# Nanobody mutations against a Roseateles 2'-5' RNA ligase family protein

A phenylalanine on a loop near the target's N-terminus marked the site where the starting nanobody's CDR2 and CDR3 met, each laying an aromatic ring against it. The target was a 2'-5' RNA ligase family protein from Roseateles. All structures and binding effects described here were computed, and none was measured in a laboratory.

Target sequence: MSQRPDKFTDRLFFALRPDAAALASIQAACERLRAEQGLLGQPLKAEDLHITLHHLGDFVRFPTALADKAMAAAATVAAPAFEITLDQAASFKRRTVKNQPCVLLAGGAGLAALKAFHGQLSAALKAVDLYRYASFTPHLTLLHDAIAVEQQPVEPIRWAADEFVLVNTRLGTAEHEVLGRWPLAQQ

Starting nanobody: QVQLVESGGGSVQAGGSLRLSCAASGYVDSLIAMGWFRQAPGKEREGVAALSLFSGSTYYADSVKGRFTVSLDNAKNTVYLQMNSLKPEDTALYYCAAKDLENSESDFWEDPDYWGQGTQVTVSA

A model of the two together, with the target as the first chain:
């Protein structure tokens, strides 16, 4: 059992969110995978479906100074809108974790643009000393389950990424707050 | 498939110091926190210290504040626990743990996603 010196209360991350049509398609794909693969995990709620760009941290109180720096960095990003395609399902197999994330993986022609945008956001964050080197495998988590799904094609789900958001999640209640949103430019 | 490997445990007299290391390897891209738990014989495992990998923010149990320091070598994905002014009550098996971004329903203290094998720290009176 873990001991909690101070309980974490806030989780901050940058994300891309699906549009309404994509959300419906994602939920349908999740239901199909659950039926076909015999998955028992509970699907994530629609409001929790996202592609994480950067996780900034878990905090014992809202990190006002860090959030201000992150929002200032985000405001400097000027990037074109691009298409997101989710076209494969897989589990991220983790040896020491009982339940594995089952995800949709980004792919298709828009993947290069997504990775380029991630690089731009990373550079902006580095300029304000909010940087950790990490490779980027863009994905959207559907659920967690003990049964691992082998990587396989799914009917492609597409939407236009025309904004990105900074989200604060209140740990314990799972309430989400959008702290900021920034458009991606039509070019 | 993240692996955590601890080192640096051992025996020391009260008032002494030890430094524990925890190297993370494998799919480390989604790790968001790393830190340390300990378990003394006959007691429940308890949180000791944690570090947010992106922000560098650190967190400590009250019993170790001012004596222990957690730090990160980001280039090596290695977290250290510097333990100073050690007391006999610090004797325990010390575990490295890590939290994955993909487990969004809990925090590091409640439900770490990865565990090391543990390294023994023994403090003699």
């Amino acid at each position: 059992m873990s001991q909690r010196p101070d309980k974490f209360t806030d989780r901050l991350f940058f994300a891309l969110r699906p549009d309404a049509a994509a959300l419906a398609s994602i939920q349908a794909a999740c239901e199909r995978l659950r039926a076909e693969q015999g998955l028992l995990g509970q699907p994530l709620k629609a409001e929790d479906l996202h592609i994480t760009l950067h996780h900034l941290g878990d905090f014992v109180r809202f990190p006002t100074a860090l959030a201000d720096k992150a929002m200032a960095a985000a405001a400097t990003v000027a990037a074109p809108a691009f298409e997101i395609t989710l076209d494969q399902a897989a589990s991220f197999k983790r040896r020491t974790v009982k339940n594995q994330p089952c995800v949709l993986l980004a792919g298709g022609a828009g993947l290069a643009a997504l990775k380029a945008f991630h690089g731009q956001l990373s550079a902006a964050l580095k300029a304000v000393d909010l940087y950790r080197y990490a490779s980027f495998t863009p994905h959207l988590t559907l659920l967690h389950d003990a049964i691992a799904v082998e990587q396989q094609p799914v009917e492609p789900i597409r939407w236009a990424a025309d904004e990105f958001v900074l989200v604060n999640t209140r740990l314990g209640t799972a309430e989400h707050e959008v702290l900021g949103r920034w458009p991606l430019a039509q070019q | 498939q993240v692996q955590l490997v601890e080192s640096g445990g051992g025996s020391v007299q009260a008032g002494g110091s030890l430094r524990l290391s925890c190297a993370a390897s494998g799919y480390v891209d989604s790790l968001i926190a790393m830190g340390w738990f300990r378990q003394a014989p006959g007691k429940e495992r308890e949180g000791v210290a944690a570090l947010s990998l992106f922000s560098g923010s650190t967190y400590y149990a009250d019993s170790v504040k001012g004596r222990f320091t957690v730090s990160l070598d980001n280039a090596k994905n290695t977290v250290y626990l510097q333990m100073n002014s050690l007391k006999p009550e610090d004797t325990a098996l010390y575990y490295c743990a890590a939290k994955d971004l993909e487990n969004s329903e809990s925090d590091f203290w409640e439900d770490p996603d990865y565990w090391g094998q543990g390294t023994q720290v023994t403090v003699s009176a």

Residues were numbered sequentially along each chain, without an antibody numbering scheme. Every mutation was in the binder, and each mutant was built on the incumbent, the best design up to that point.

## 1. F54M/S55T

F54M/S55T, in CDR2, was predicted to bind more weakly than the start. Binder F54 had rested against target H55, L56, L130, Y131 and R132, and binder S55 against target F59. The mutant could not be placed reliably, and neither mutation could be blamed separately.

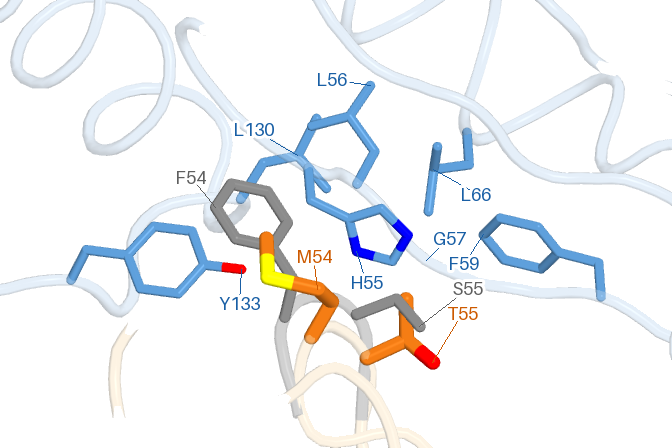
F54M/S55T near target H55, L56, F59 and L130, with old side chains in gray, new ones in orange and target residues in blue. These views use one predicted model apiece and draw its polar contacts as dashes; the discussion ignores those that don't recur across predictions.

## 2. L53I/S55G

L53I/S55G also bound more weakly in the prediction. Binder L53 had touched target R132, and binder S55 target F59. Isoleucine branches closer to the backbone and glycine adds flexibility, so either might have unsettled CDR2, but no dependable pose showed how.

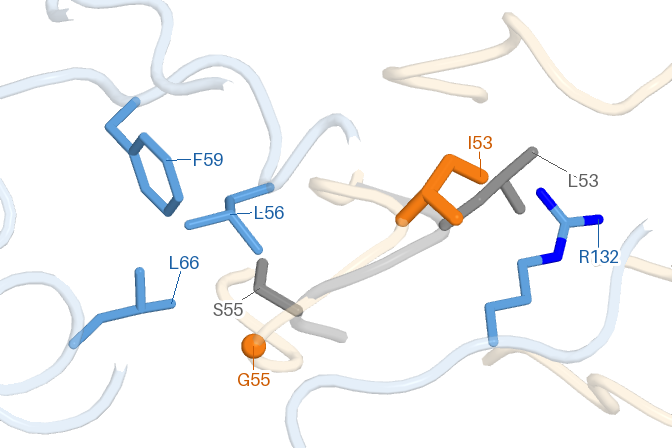
L53I/S55G beside target L56, F59, L66 and R132.

## 3. F54K

With F54K, the nanobody was predicted to bind more weakly. The lysine's contacts were uncertain, but the ring it replaced had lain against target L56, L130 and Y131. That largely nonpolar patch probably offered little compensation for stripping water from a charged group.

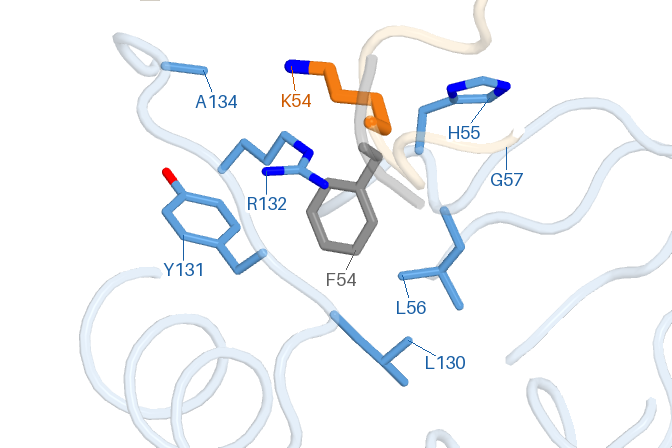
F54K among target H55, L56, L130, Y131 and R132.

## 4. E102R

E102R, in CDR3, was predicted to bind far more tightly and became the incumbent. The glutamate had touched target F92 and hydrogen-bonded to target H139, T141 and, through its backbone, H144. Arginine kept only the F92 contact.

Elsewhere, binder N103 gained a hydrogen bond to target H144. Binder D100 lost its salt bridge to target R94, binder K99 came near that same positive charge, and binder D113 left target T96 and V97. These exchanges did not readily explain so large a gain.

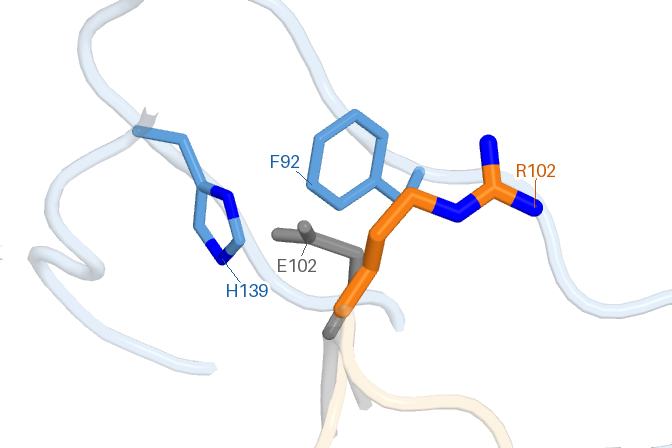
E102R with target F92 and H139, the old binder overlaid on the new pose.

## 5. R102K/S104T

R102K/S104T was predicted to bind about as tightly as the incumbent and was not kept. Lysine lay against target F92 as arginine had, suggesting that either long, positive side chain could serve. Binder T104 preserved the backbone hydrogen bond to target R11 and touched target H55, a contact that binder L101 lost.

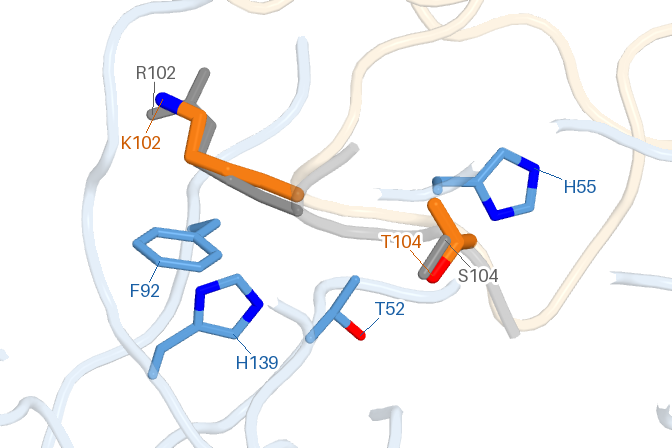
R102K/S104T alongside target T52, H55, F92 and H139.

## 6. E105D/S106G

The prediction had E105D/S106G binding far more weakly. Binder E105 had contacted target T141 and H144, hydrogen-bonding to T141 and, through its backbone, to target R11. The shorter aspartate kept H144 but bonded to target N99 instead, while binder G106 made a backbone bond to R11, which serine had only grazed. Lost reach may have mattered, though the glycine could also have contributed.

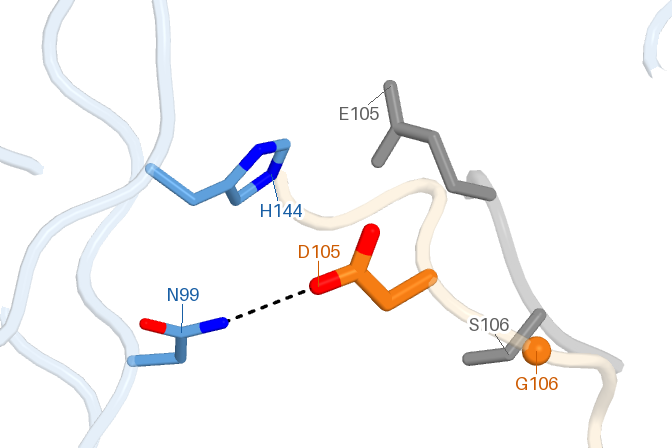
E105D/S106G with target N99 and H144, the old binder overlaid on the new pose.

## 7. E105W

E105W was expected to bind far more weakly. It replaced the glutamate lying against target T141 and H144 with a bulky, uncharged ring system. No trustworthy pose emerged, so a poor fit in that polar spot remained an inference.

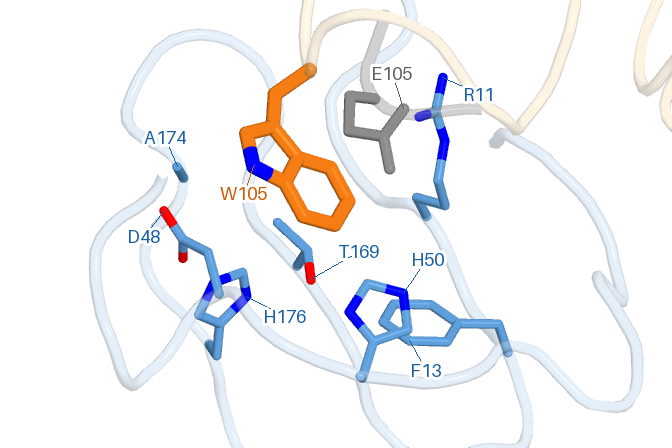
E105W near target R11, F13, D48 and H50.

## 8. N103I

N103I, too, was modelled as binding far more weakly. Binder N103 had sat against target R94 and P101 and hydrogen-bonded to target H144. Isoleucine is similar in size but has no polar side-chain group for that bond, a plausible cause, although the mutant's placement was unresolved.

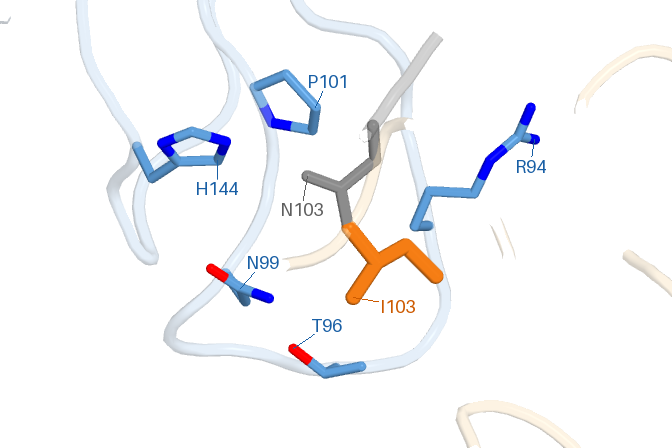
N103I amid target R94, P101 and H144.

## 9. D111Y

Carrying D111Y, the nanobody was predicted to bind far more weakly. This CDR3 aspartate had formed a salt bridge with target R94, whereas the neutral tyrosine found no lasting partner. Losing the charge pair was the likely cost.

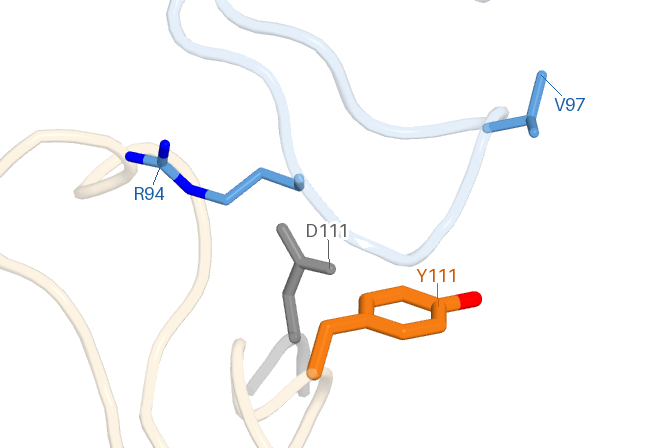
D111Y next to target R94 and V97.

## 10. D29N/F108R

D29N/F108R bound far more weakly in the computation. Binder D29, in CDR1, had lain along target Y133, A134 and S135, pairing backbones with S135. Binder F108, in CDR3, had only brushed target F8. The mutant had no reliable pose, and the loss could not be assigned to either change.

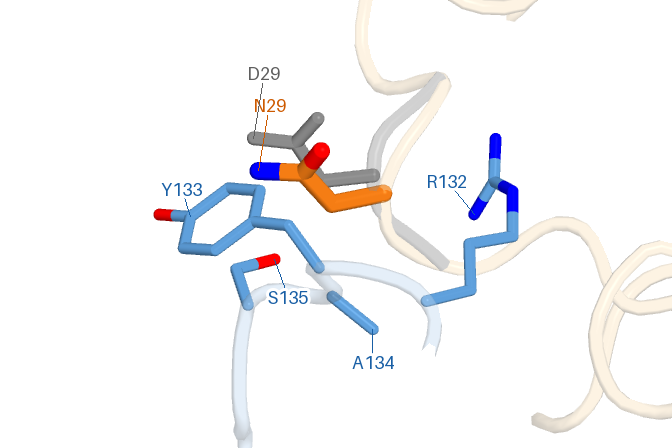
D29N by target Y133, A134 and S135, the mutant overlaid on the earlier design's pose.

## 11. S104G

S104G was predicted to bind far more weakly. Binder S104 had hydrogen-bonded to target R11 through its backbone, which glycine could in principle still do, yet the mutant found no convincing placement. Since threonine had been tolerated in mutant 5, a side chain here may have helped hold the loop's shape.

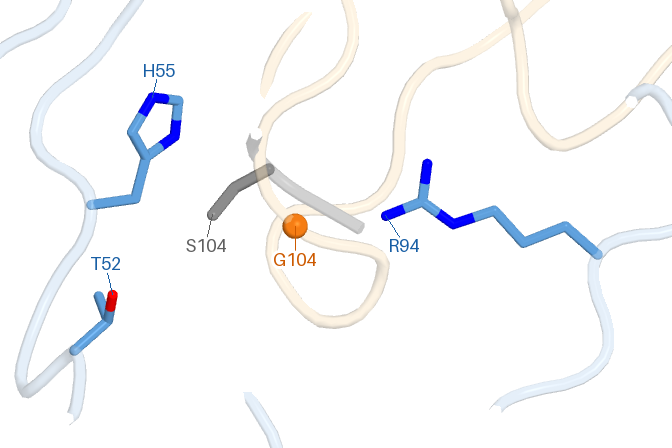
S104G with target T52, H55 and R94.

## 12. F54M

F54M was predicted to bind more tightly and joined E102R in the incumbent. Binder F54 had by now been touching target L56 and L130. Methionine kept both and added target Y131, perhaps because a flexible nonpolar chain followed the patch better than a rigid ring. Its different fate in mutant 1 could have reflected either S55T or the earlier E102 background.

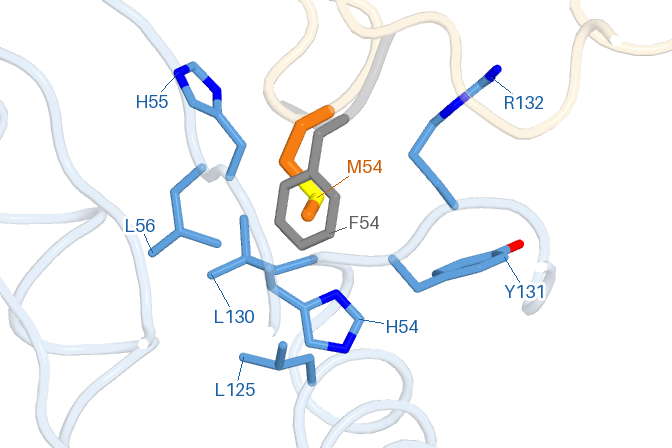
F54M among target L56, L125, L130 and Y131.

## 13. S55R

For S55R, the prediction was that it bound far more weakly. Binder S55 had just skimmed target F59 and L66. A long, charged side chain may have been hard to accommodate beside these nonpolar residues, though its position could not be established.

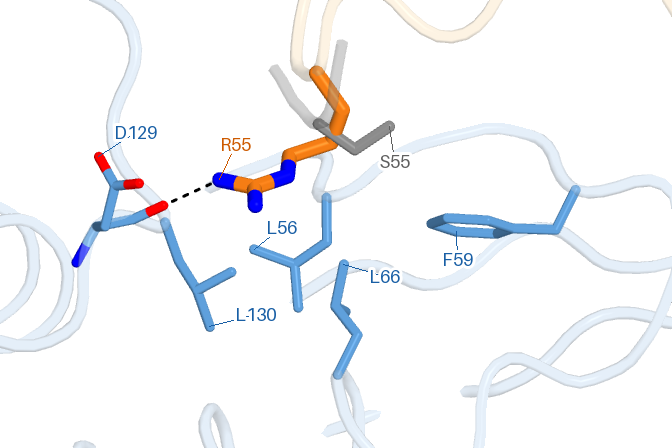
S55R beside target L56, F59, L66 and D129.

## 14. L53F/M54L

L53F/M54L was computed to bind far more weakly. Binder L53 had leaned on target R132, and binder M54 on target L56, L130 and Y131. Both replacements were hydrophobic, hinting that shape mattered too, but the uncertain pose left the responsible mutation unidentified.

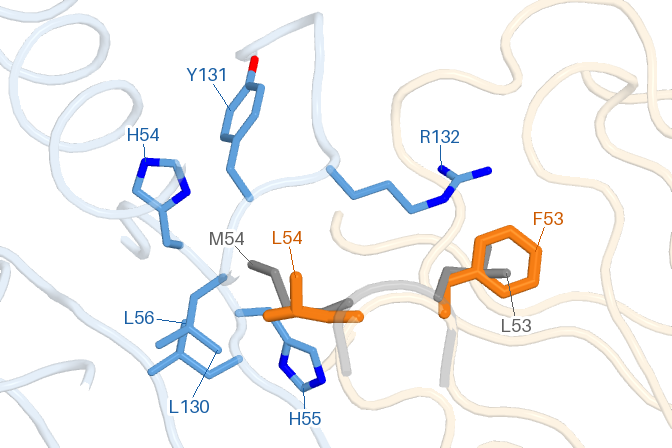
L53F/M54L near target L56, L130, Y131 and R132.

## 15. M54R/E105D

M54R/E105D was likewise predicted to bind far more weakly. Arginine gave up methionine's packing for glancing contacts with target H55, L56, G57, R132 and A134. Binder D105 hydrogen-bonded to target H144 but lost the bonds to target R11 and T141. Both changes echoed earlier setbacks, a charge at 54 and a shorter acid at 105, and either could have been costly.

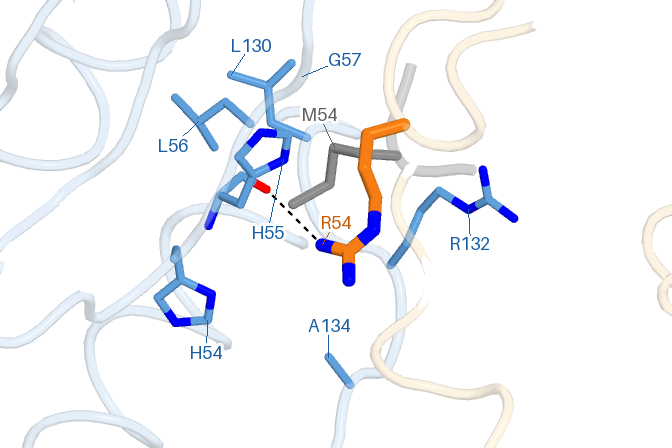
M54R with target H55, L56, G57, R132 and A134.

## 16. N103G

The N103G mutant was expected to bind far more weakly. Gone was the side chain that had touched target P101 and hydrogen-bonded to target H144, and no clear pose remained. Taken with N103I, this pointed to a need for the asparagine's amide.

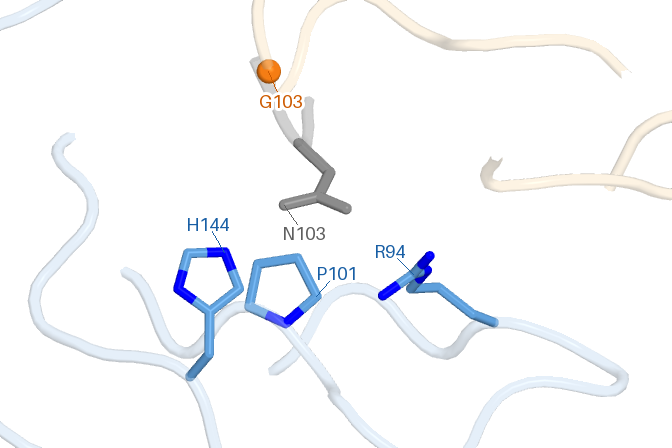
N103G by target R94, P101 and H144, the mutant overlaid on the earlier design's pose.

## 17. Y59D

Y59D, in CDR2, bound far more weakly as modelled. The tyrosine had rested on target F8 and V60 and hydrogen-bonded to the backbone of target D58. Aspartate still touched F8 and V60 but bonded to the target backbone at K7 and F8, while binder M54 lost target L130. A small acid was presumably a poor substitute for a ring against this nonpolar surface.

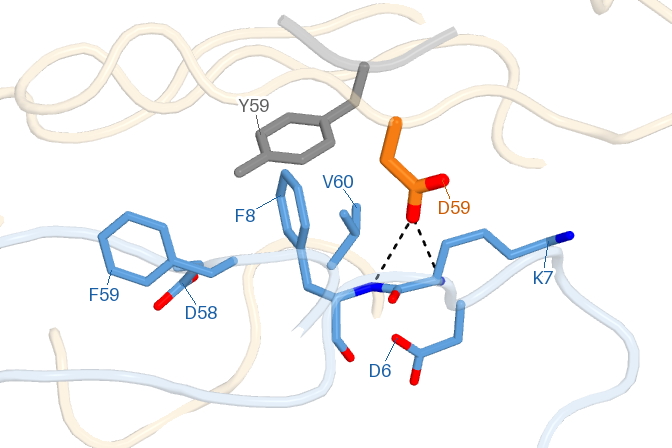
Y59D alongside target K7, F8, D58 and V60.

## 18. S52W/Y114W

S52W/Y114W was predicted to bind more tightly, and both mutations were kept. In CDR2, binder S52 had scarcely reached target L56, whereas W52 spread over target F8, H55, G57 and D58 and hydrogen-bonded to the D58 backbone. In CDR3, binder Y114 had lacked a steady partner, whereas W114 met target F92, R94 and R95.

Binder M54 also gained target L125, and binder S55 gained target F59 and a bond to the target L56 backbone, although some CDR3 packing was lost. Tryptophan's broad face suits aromatic and arginine neighbours, which may explain the gain, but neither mutation was tested alone.

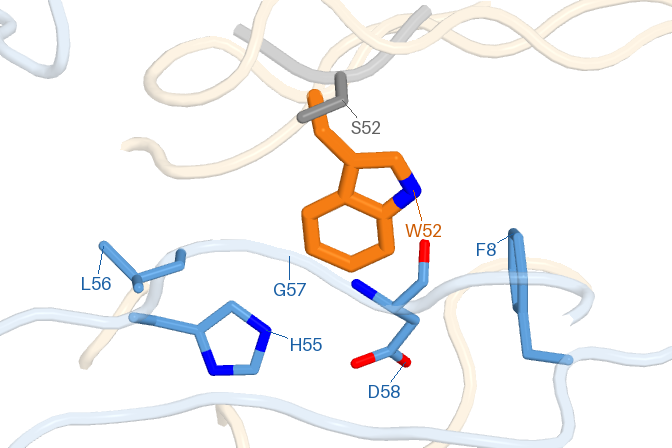
S52W among target F8, H55, L56, G57 and D58.

## The resulting design

The best design overall carried S52W/F54M/E102R/Y114W. It was predicted to bind far more tightly than the start, with a confidently modelled interface.

Final nanobody: QVQLVESGGGSVQAGGSLRLSCAASGYVDSLIAMGWFRQAPGKEREGVAALWLMSGSTYYADSVKGRFTVSLDNAKNTVYLQMNSLKPEDTALYYCAAKDLRNSESDFWEDPDWWGQGTQVTVSA

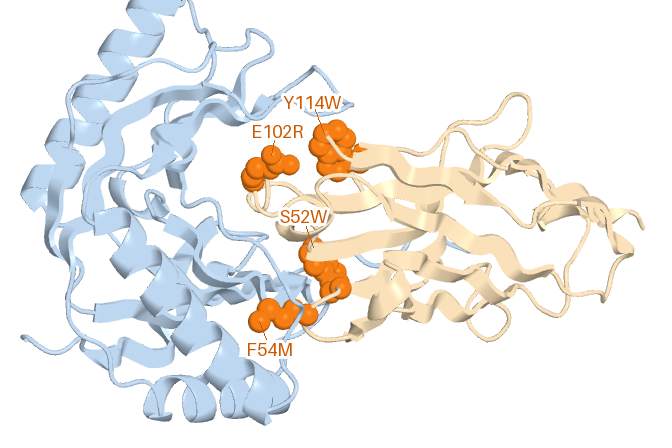
The whole final complex, with the target pale blue, the binder pale orange and side chains that differ from the start as orange spheres.

## What this target wanted from a binder

In CDR2, the predictions favored nonpolar side chains of particular shapes: methionine at 54 against target L56, L125, L130 and Y131, and tyrosine at 59 over target F8 and V60. Tryptophans at binder 52 and 114 were favored as a pair, reaching target F8 and F92 respectively.

In CDR3, they favored a long, positive residue at 102 beside target F92, asparagine at 103 for target H144, serine or threonine at 104 with its backbone bonded to target R11, glutamate at 105, and aspartate at 111 opposite target R94.

The predictions argued against a positive charge at binder 54, arginine at 55, aspartate at 59, isoleucine at 103, glycine at 103 or 104, tryptophan at 105 and tyrosine at 111. Changes at binder 29, 53, 106 and 108, like aspartate at 105, were tried only in pairs, so the case against each was less certain.